Side-chain replacements in a nanobody directed at a DUF2442 domain-containing protein

The target was a DUF2442 domain-containing protein from Halodesulfovibrio.

Target sequence: MEQVHQQKAAKMPPFTKYTYSREGIDCVLFFDEKRKWRITINGITPDAKFKKPDTCLEELVANEVMTAWGVGSEILALVPIELDLWERHKA

Starting nanobody, numbered sequentially along the chain: QVQLVESGGGLVQPGGSLRLSCAASGSLKGIEVVGWYRQAPGKQRELVAHITINRKTDYADSVKGRFTISRDNAKNTVYLQMNSLKPEDTAVYYCNELRPRYSGGSYYLGENYGSWGQGTQVTVSS

Co-folded model of the target and the binder:
Amino acid sequence: MEQVHQQKAAKMPPFTKYTYSREGIDCVLFFDEKRKWRITINGITPDAKFKKPDTCLEELVANEVMTAWGVGSEILALVPIELDLWERHKA
Amino acid sequence: QVQLVESGGGLVQPGGSLRLSCAASGSLKGIEVVGWYRQAPGKQRELVAHITINRKTDYADSVKGRFTISRDNAKNTVYLQMNSLKPEDTAVYYCNELRPRYSGGSYYLGENYGSWGQGTQVTVSS
């Protein structure tokens, strides 16, 4: 029996990375080595960490807290806050 | 190209409310910006509200505080809730896609849009 790329995720979320890209916007929402969710937008990664990926998007993108790190609000307005719009990546 | 179809217009008294619907023929999920426009007889079509994929909203000063735009990706529909309606709001209302352009390190909204539908008539009669 062959199980190519099957990962054991008993204590991990089923997806550890979400990506969203378009011209001028490159986003990675990821589960880090300390088991916290973080986001990188256009190379900028705030030091804020979250237990859930939805909360990360809500706070940094929807509430525009990420403008404090220099990501313009016109860019944040075009970053989706619903995870089902992102490309999902298994652990 | 996704088609957008307007509905929900009608005759209403001043101070009344209407909710307009902008139904997409396919998935709304990939449409980055949707705008509601209106055109009164003899006047140019004007943007009254828009909503982005992030659900960020913006409104013309003339409707701010009275109109609310929202989007429901599961139902593939964008709504315009219109409250405290005035005779000046009488117009044909249209929804359309706005296609942001990336230029000079920034995004620009509102310069490029899709095809116009038939619209929906809103009449506020005193």
């Amino acid at each position: 029996m062959e199980q190519v790329h099957q990962q054991k995720a008993a204590k991990m979320p089923p997806f550890t990375k979400y990506t969203y890209s378009r011209e001028g916007i490159d986003c990675v929402l990821f589960f880090d080595e300390k088991r916290k969710w973080r986001i990188t937008i256009n190379g900028i990664t705030p030091d804020a960490k979250f237990k859930k990926p939805d909360t990360c998007l809500e706070e940094l993108v929807a509430n525009e807290v990420m403008t404090a790190w220099g990501v313009g609000s016109e860019i944040l307005a075009l970053v989706p806050i619903e995870l089902d719009l992102w490309e999902r990546h298994k652990a | 190209q996704v088609q957008l179809v307007e509905s929900g217009g009608g005759l209403v008294q001043p101070g009344g409310s209407l909710r307009l619907s902008c139904a997409a023929s396919g998935s709304l999920k990939g449409i980055e910006v949707v705008g509601w426009y209106r055109q009164a007889p003899g006047k140019q079509r004007e943007l009254v509200a828009h909503i982005t994929i992030n659900r960020k909203t913006d409104y013309a000063d003339s409707v701010k505080g009275r109109f609310t735009i929202s989007r429901d990706n599961a139902k593939n529909t964008v709504y315009l809730q219109m409250n405290s309606l005035k005779p000046e709001d009488t117009a044909v209302y249209y929804c359309n896609e706005l296609r942001p352009r990336y230029s000079g390190g920034s995004y620009y909204l509102g310069e490029n849009y899709g095809s116009w539908g038939q619209g929906t008539q809103v009449t506020v009669s005193s």

All structures and binding outcomes were computed rather than measured.

The first round combined E32D, R55L and Y107M. The binder's Glu32 (CDR1) and Arg55 (CDR2) had formed salt bridges with the target's Arg22 and Glu82, respectively, while Tyr107 (CDR3) lay against target Arg22, Gly24, Ile25 and Leu78, hydrogen-bonding to Arg22 and the Glu23 backbone. When these replacements were modeled, the complex was greatly destabilized. No reliable pose emerged, possibly because several polar contacts were disturbed together.

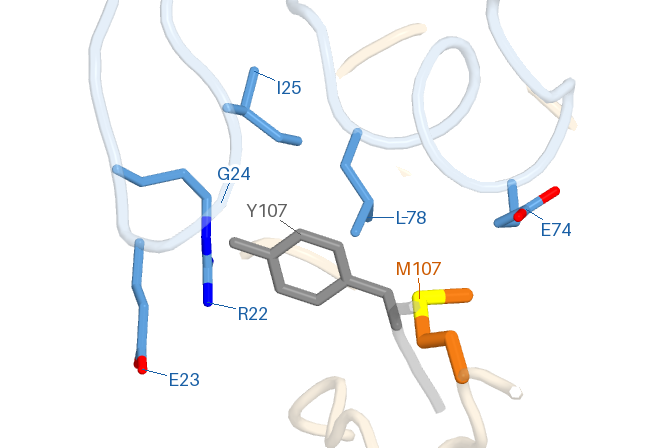
Y107M laid onto the earlier pose near target Arg22, Ile25 and Leu78, with the old side chain gray, the new one orange and target residues blue. Here and below, any dashes link polar atoms that lie close in one sampled model; the text goes by what most predictions agree on, which may be fewer bonds.

The second round paired K29D with N54V. Lys29 (CDR1) had rested on the target's Leu85, and Asn54 (CDR2) had hydrogen-bonded to the backbone of its Leu76 and Ala77. The predicted result was a sharp deterioration in binding. The variant could not be placed with confidence. Valine lacks a hydrogen-bonding side chain, and aspartate may have been repelled by the target's Asp84.

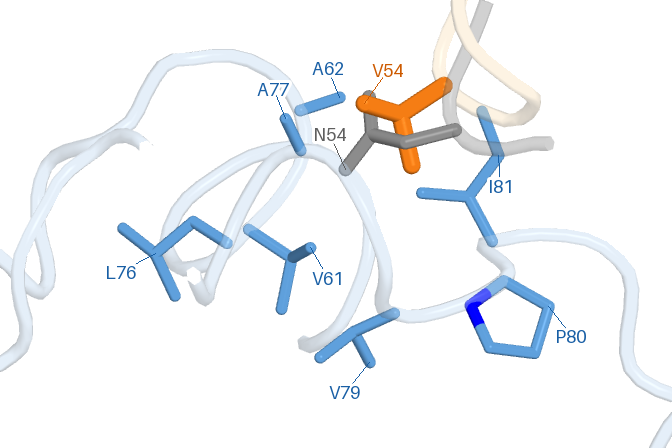
N54V near target Leu76, Ala77 and Val79.

The third round tested V33E and N54L. Val33 (CDR1) had only grazed the target's Leu78, whereas Asn54 engaged the neighboring backbone. This binder was predicted to fall far short of the starting design, and its pose was uncertain. Leucine approximates asparagine in size but lacks its amide, which may have mattered, as may the new charge near Leu78.

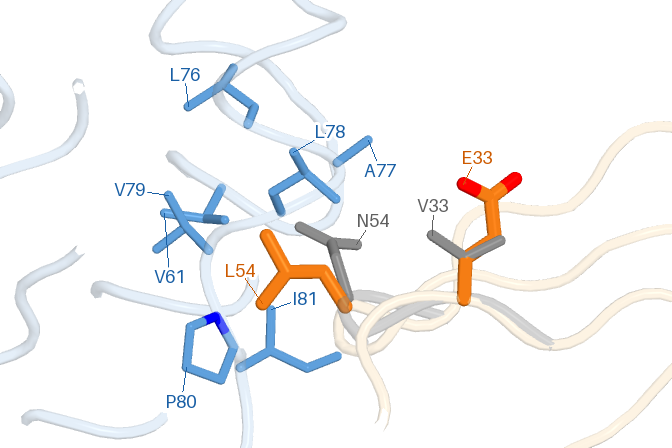
N54L and V33E laid onto the earlier pose near target Leu76, Ala77 and Leu78.

The fourth round introduced K29S and Y107V, replacing the lysine on target Leu85 and the tyrosine spanning target Arg22 to Leu78. In simulations, the variant was predicted to bind much less favorably than the starting design. It had no dependable pose, perhaps because both new side chains were too short to reach those surfaces.

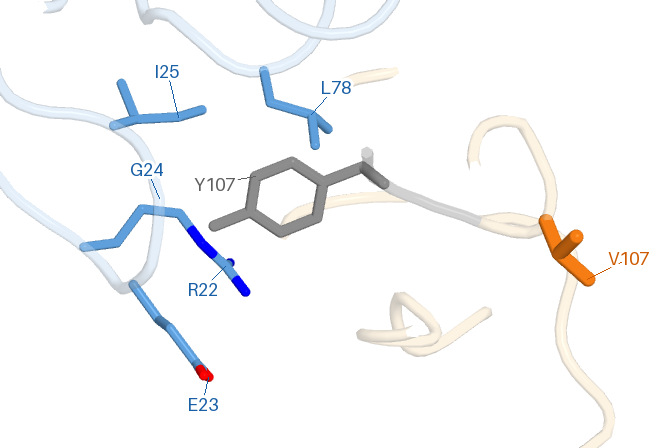
Y107V laid onto the earlier pose near target Arg22, Ile25 and Leu78.

The fifth round made E32Q and Y107I, at the two positions that had shared the target's Arg22. The calculations indicated a probable improvement, and both were carried forward. Gln32 gave up the salt bridge but still touched Arg22, adding contact with Leu78 and hydrogen bonds to its backbone and to target Tyr20. Ile107 settled against the target's Ile25, Ile75 and Leu78. A neutral amide and a branched hydrocarbon plausibly suited this largely nonpolar patch, although their contributions could not be separated.

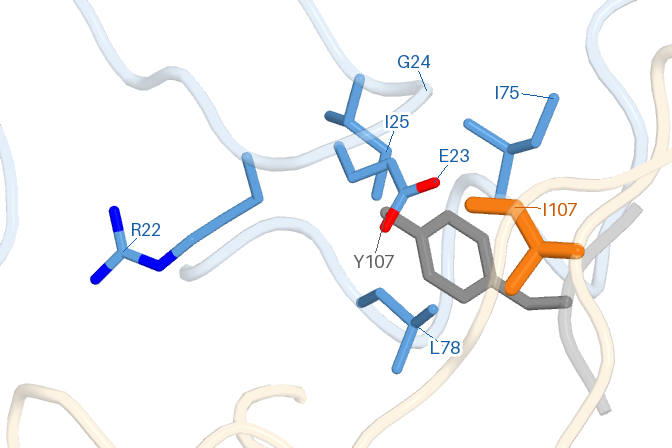
Y107I among target Ile25, Ile75 and Leu78.

The sixth round combined Q32D with Y102S. Gln32 had linked the target's Tyr20 and Leu78, and Tyr102 (CDR3) had covered its Glu23 and Gly24. With these in place, predicted binding was much weaker than for the best design so far. Asp32 formed a salt bridge with Arg22 but lost the glutamine's hydrogen bonds, Ser102 reached only Glu23, and the binder's Ile107 left Leu78. The ion pair apparently could not offset these losses.

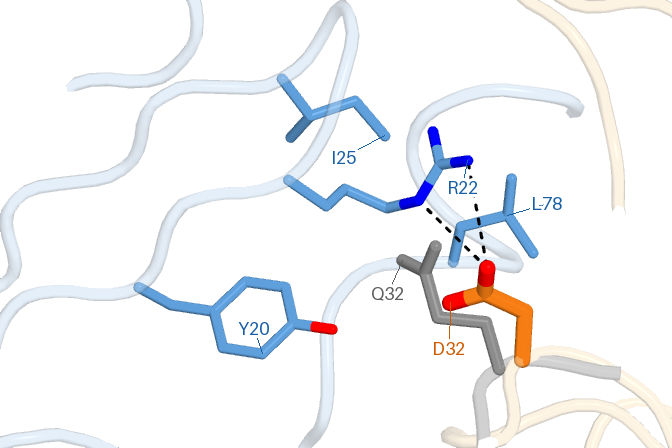
Q32D near target Tyr20, Arg22 and Leu78.

The seventh round tested Q32Y and K56I. Gln32 lay between target Tyr20, Arg22 and Leu78, while Lys56 (CDR2) paired with target Glu64, hydrogen-bonded to the Ala62 backbone and touched Ala77. Modeling showed a severely destabilized complex with no trustworthy pose. Tyrosine may have crowded its site, and isoleucine could supply neither of the lysine's polar interactions.

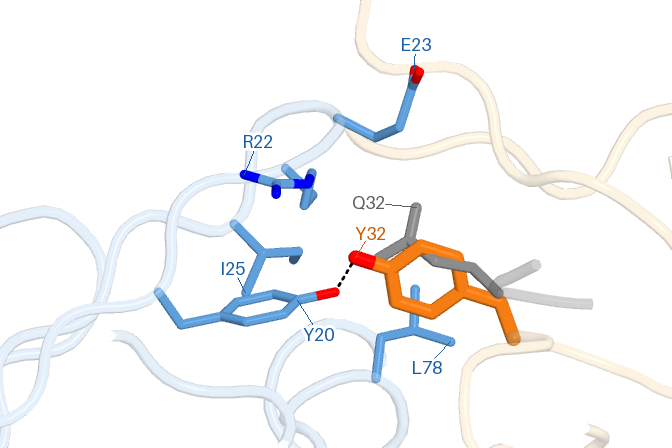
Q32Y near target Tyr20, Arg22 and Leu78.

The eighth round brought together V33E, at the edge of target Leu78, and K56Y, at the lysine paired with target Glu64. Here the prediction was that binding deteriorated. Neither new residue held a steady contact, although the binder's Leu109 (CDR3) gained one with Leu78. Loss of the salt bridge was a plausible cause.

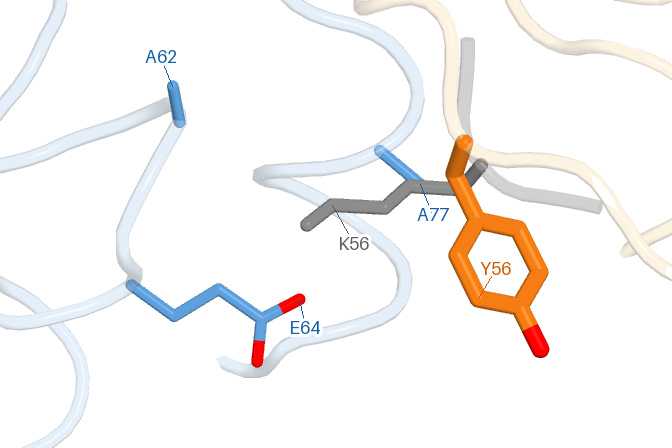
K56Y near target Ala62, Glu64 and Ala77.

The ninth round combined V33L, N54I and K56Y. The original residues had, respectively, brushed the target's Leu78, bonded to its Leu76 and Ala77 backbone, and paired with its Glu64. The binder was expected to underperform the best design so far by a wide margin. Its placement was unresolved, perhaps because CDR2 had lost two polar anchors at once.

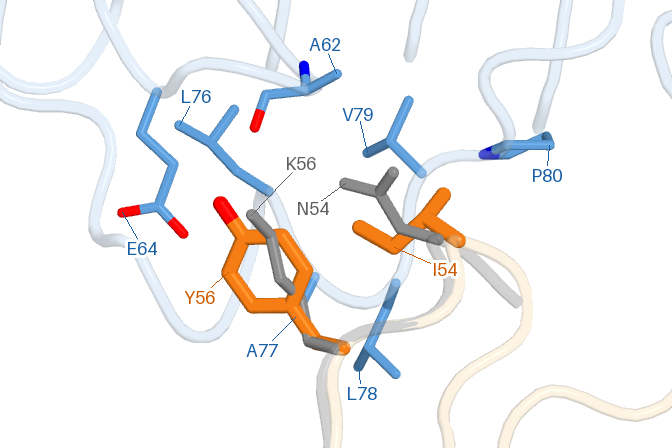
N54I and K56Y laid onto the earlier pose near target Glu64, Leu76 and Ala77.

The tenth round made L28I and K29R in CDR1. Leu28 had no stable contact, while Lys29 touched the target's Leu85 and hydrogen-bonded to its Asp84 backbone. The variant was predicted to bind more favorably than the best design so far and took its place. Ile28 also stayed clear of the target, whereas Arg29 kept Leu85 and formed a salt bridge with Asp84. Arginine's long, broadly hydrogen-bonding side chain was the likelier explanation, though it was not tested alone.

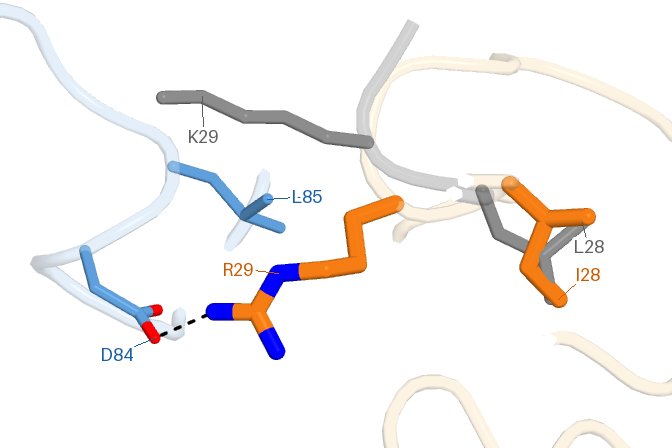
K29R and L28I, with target Asp84 and Leu85.

The eleventh round tested I53V and I107L. Ile53 (CDR2) had contacted the target's Leu78, Pro80 and Leu85, and Ile107 its Ile25, Ile75 and Leu78. The model pointed to a probable impairment. Val53 exchanged Leu85 for target Val79, and Leu107 retained only Leu78. Since both sites remained hydrophobic, reach and branching appeared to matter too.

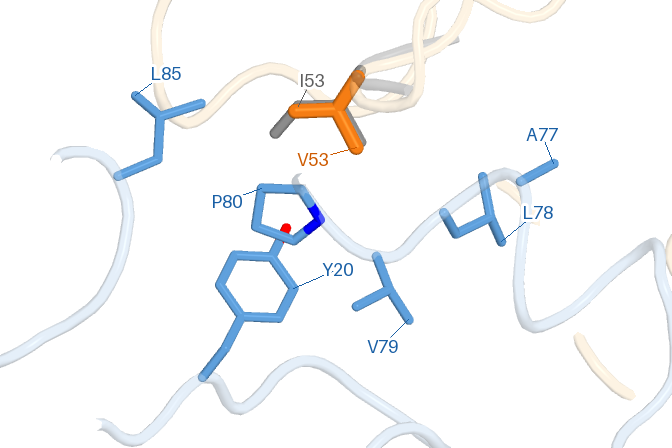
I53V near target Leu78, Val79, Pro80 and Leu85.

The twelfth round introduced R29Y, V33I and Y102F. Arg29 had engaged target Asp84 and Leu85, Val33 had skimmed Leu78, and Tyr102 had lain over Glu23 and Gly24. With these replacements, computed binding was weaker than for the best design so far. Ile33 packed against Leu78 and Phe102 additionally reached target Ile25 and Ile75, but Tyr29 kept only Leu85. The lost salt bridge may have outweighed the extra packing.

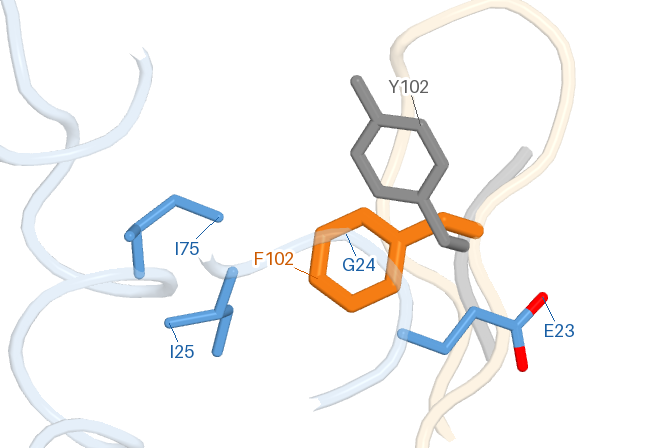
Y102F near target Glu23, Gly24, Ile25 and Ile75.

The thirteenth round combined I53L, R55G and I107E. Both isoleucines had flanked the target's Leu78, and Arg55 had paired with its Glu82. When the variant was modeled, the complex was strongly destabilized and lacked a credible pose. Placing a carboxylate in a hydrophobic patch was probably costly, although the other replacements could also have contributed.

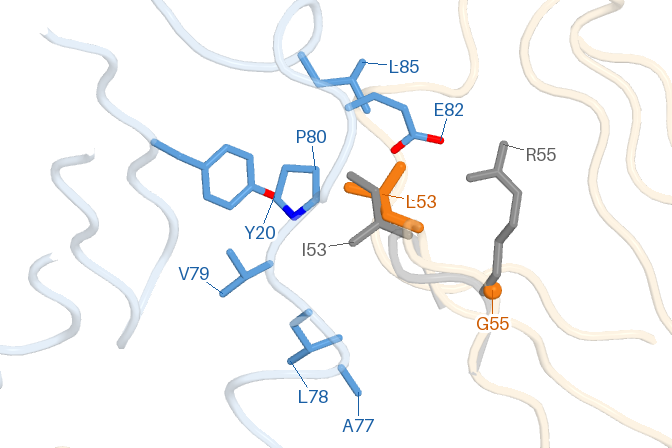
I53L and R55G laid onto the earlier pose near target Leu78, Pro80 and Glu82.

The fourteenth round paired I53K with N54M. Ile53 had sat among target Leu78, Pro80 and Leu85, and Asn54 along the Leu76 and Ala77 backbone. The upshot was a steep decline in predicted binding, with no settled pose. A charge at a nonpolar site and a nonpolar chain at a hydrogen-bonding site both seemed poorly matched.

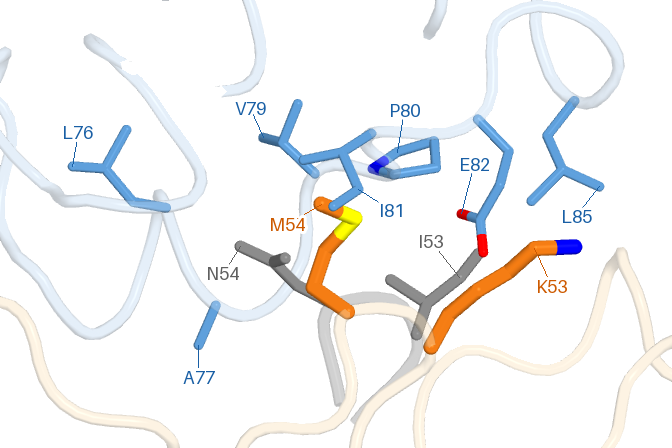
I53K and N54M laid onto the earlier pose near target Leu76, Ala77, Pro80 and Leu85.

The fifteenth round tested N54M and I107M, altering the hydrogen bonding to target Leu76 and the packing against target Ile25, Ile75 and Leu78. This binder was predicted to trail the best design so far considerably, and could not be positioned reliably. Flexible methionine may have reproduced neither the amide's bonding nor the isoleucine's shape.

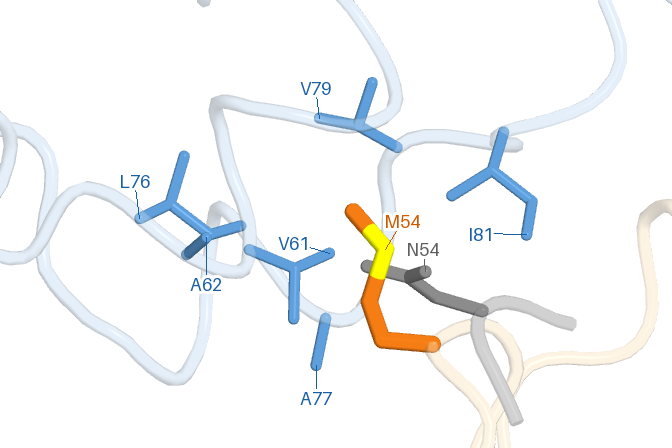
N54M near target Leu76, Ala77 and Val79.

The sixteenth round made G30S, V33A and P100S. Gly30 (CDR1) had lightly touched the target's Arg22 and Leu85, Val33 had grazed its Leu78, and Pro100 (CDR3) had rested on Leu78. In simulations, the variant was predicted to bind more favorably than the best design so far, and all three were retained. Ser30 remained peripheral and Ala33 had no steady contact, but Ser100 hydrogen-bonded to the target's Glu23 backbone. Ile107 gained target Gly24 and Leu109 gained Leu78, while Gln32 lost its contacts with Tyr20 and Leu78. Removing proline and shortening the valine may have let CDR3 reseat itself.

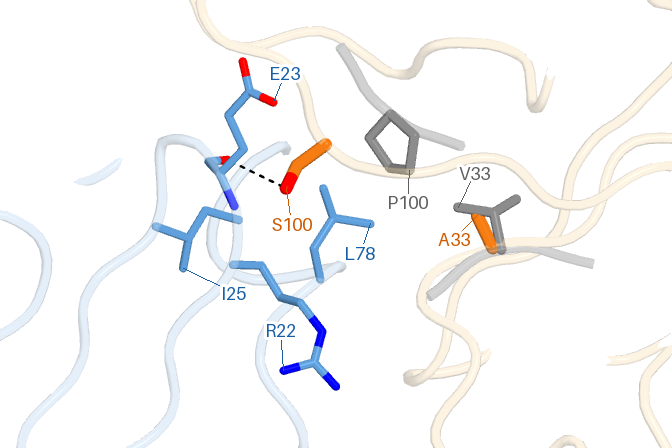
P100S and V33A near target Arg22, Glu23 and Leu78.

The seventeenth round combined R29Y, S100R and L109I. Arg29 by then touched target Leu85 and paired with both Glu82 and Asp84, Ser100 bonded to the Glu23 backbone, and Leu109 lay on Leu78. The calculations suggested a probable major impairment and gave no convincing pose. Tyrosine forfeited the salt bridges, and arginine may have been too bulky for the serine's site.

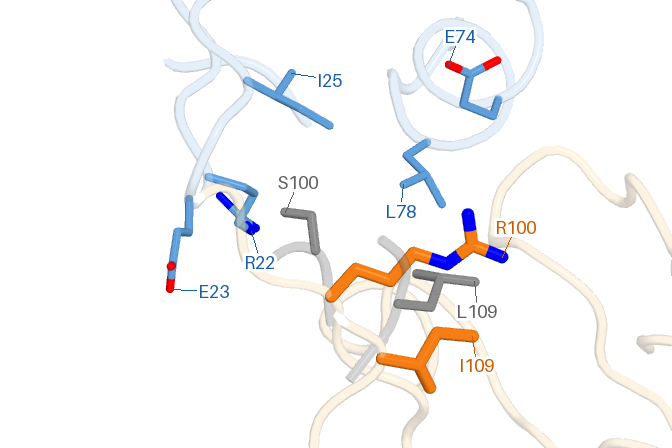
S100R and L109I laid onto the earlier pose near target Arg22, Glu23 and Leu78.

The eighteenth round tested D58N (CDR2) and Y113D (CDR3), where neither original residue had a persistent target contact. With both in place, predicted binding was far weaker than for the best design so far, and the pose was uncertain. The contacts did not explain this result, though an effect on loop conformation was possible.

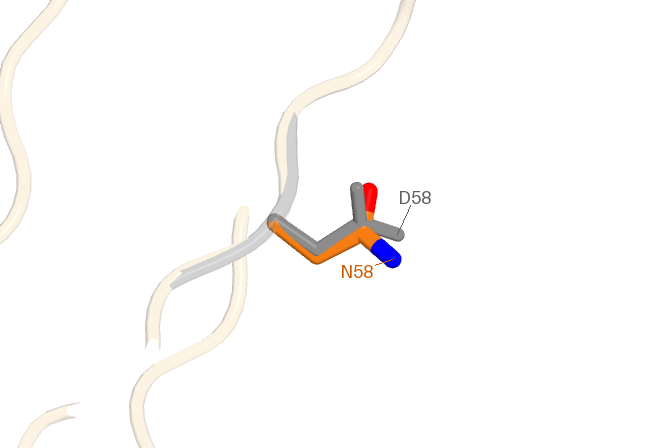
D58N laid onto the earlier pose, with no target residue close enough to be drawn.

The best design overall came from the sixteenth round and carried L28I, K29R, G30S, E32Q, V33A, P100S and Y107I. It had a confidently modeled interface and was predicted to bind far better than the starting nanobody.

Final sequence: QVQLVESGGGLVQPGGSLRLSCAASGSIRSIQAVGWYRQAPGKQRELVAHITINRKTDYADSVKGRFTISRDNAKNTVYLQMNSLKPEDTAVYYCNELRSRYSGGSIYLGENYGSWGQGTQVTVSS

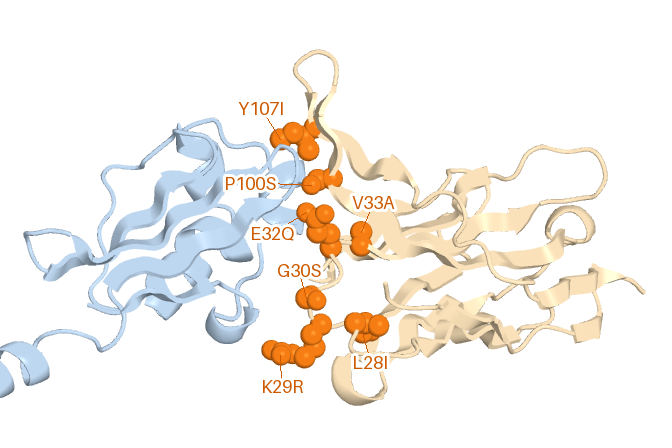
The whole final complex, with the target pale blue, the binder pale orange and side chains differing from the start as orange spheres.

Because replacements always came in groups, preferences at single positions remained inferences. The predictions favored nonpolar packing around the target's Ile75, Leu78 and Pro80, supplied by the binder's Ile53, Ile107 and Leu109. They also favored hydrogen bonds to exposed target backbone, from Thr52 to Ala77, Asn54 to Leu76 and Val79, and Ser100 to Glu23, with Tyr102 covering Gly24. Positive side chains suited the surrounding acidic residues: the binder's Arg29 met Glu82 and Asp84, Lys56 met Glu64, and Arg101 met Glu23. Neutral glutamine at position 32 and a small residue at 33 completed the preferred combination.

The predictions disfavored every variant with a hydrophobic residue at position 54, a charge at 53 or 107, aspartate or tyrosine at 32, or no positive charge at 29 or 56. Isoleucine at 53 and 107 appeared best preserved, since even conservative exchanges there accompanied weaker predicted binding.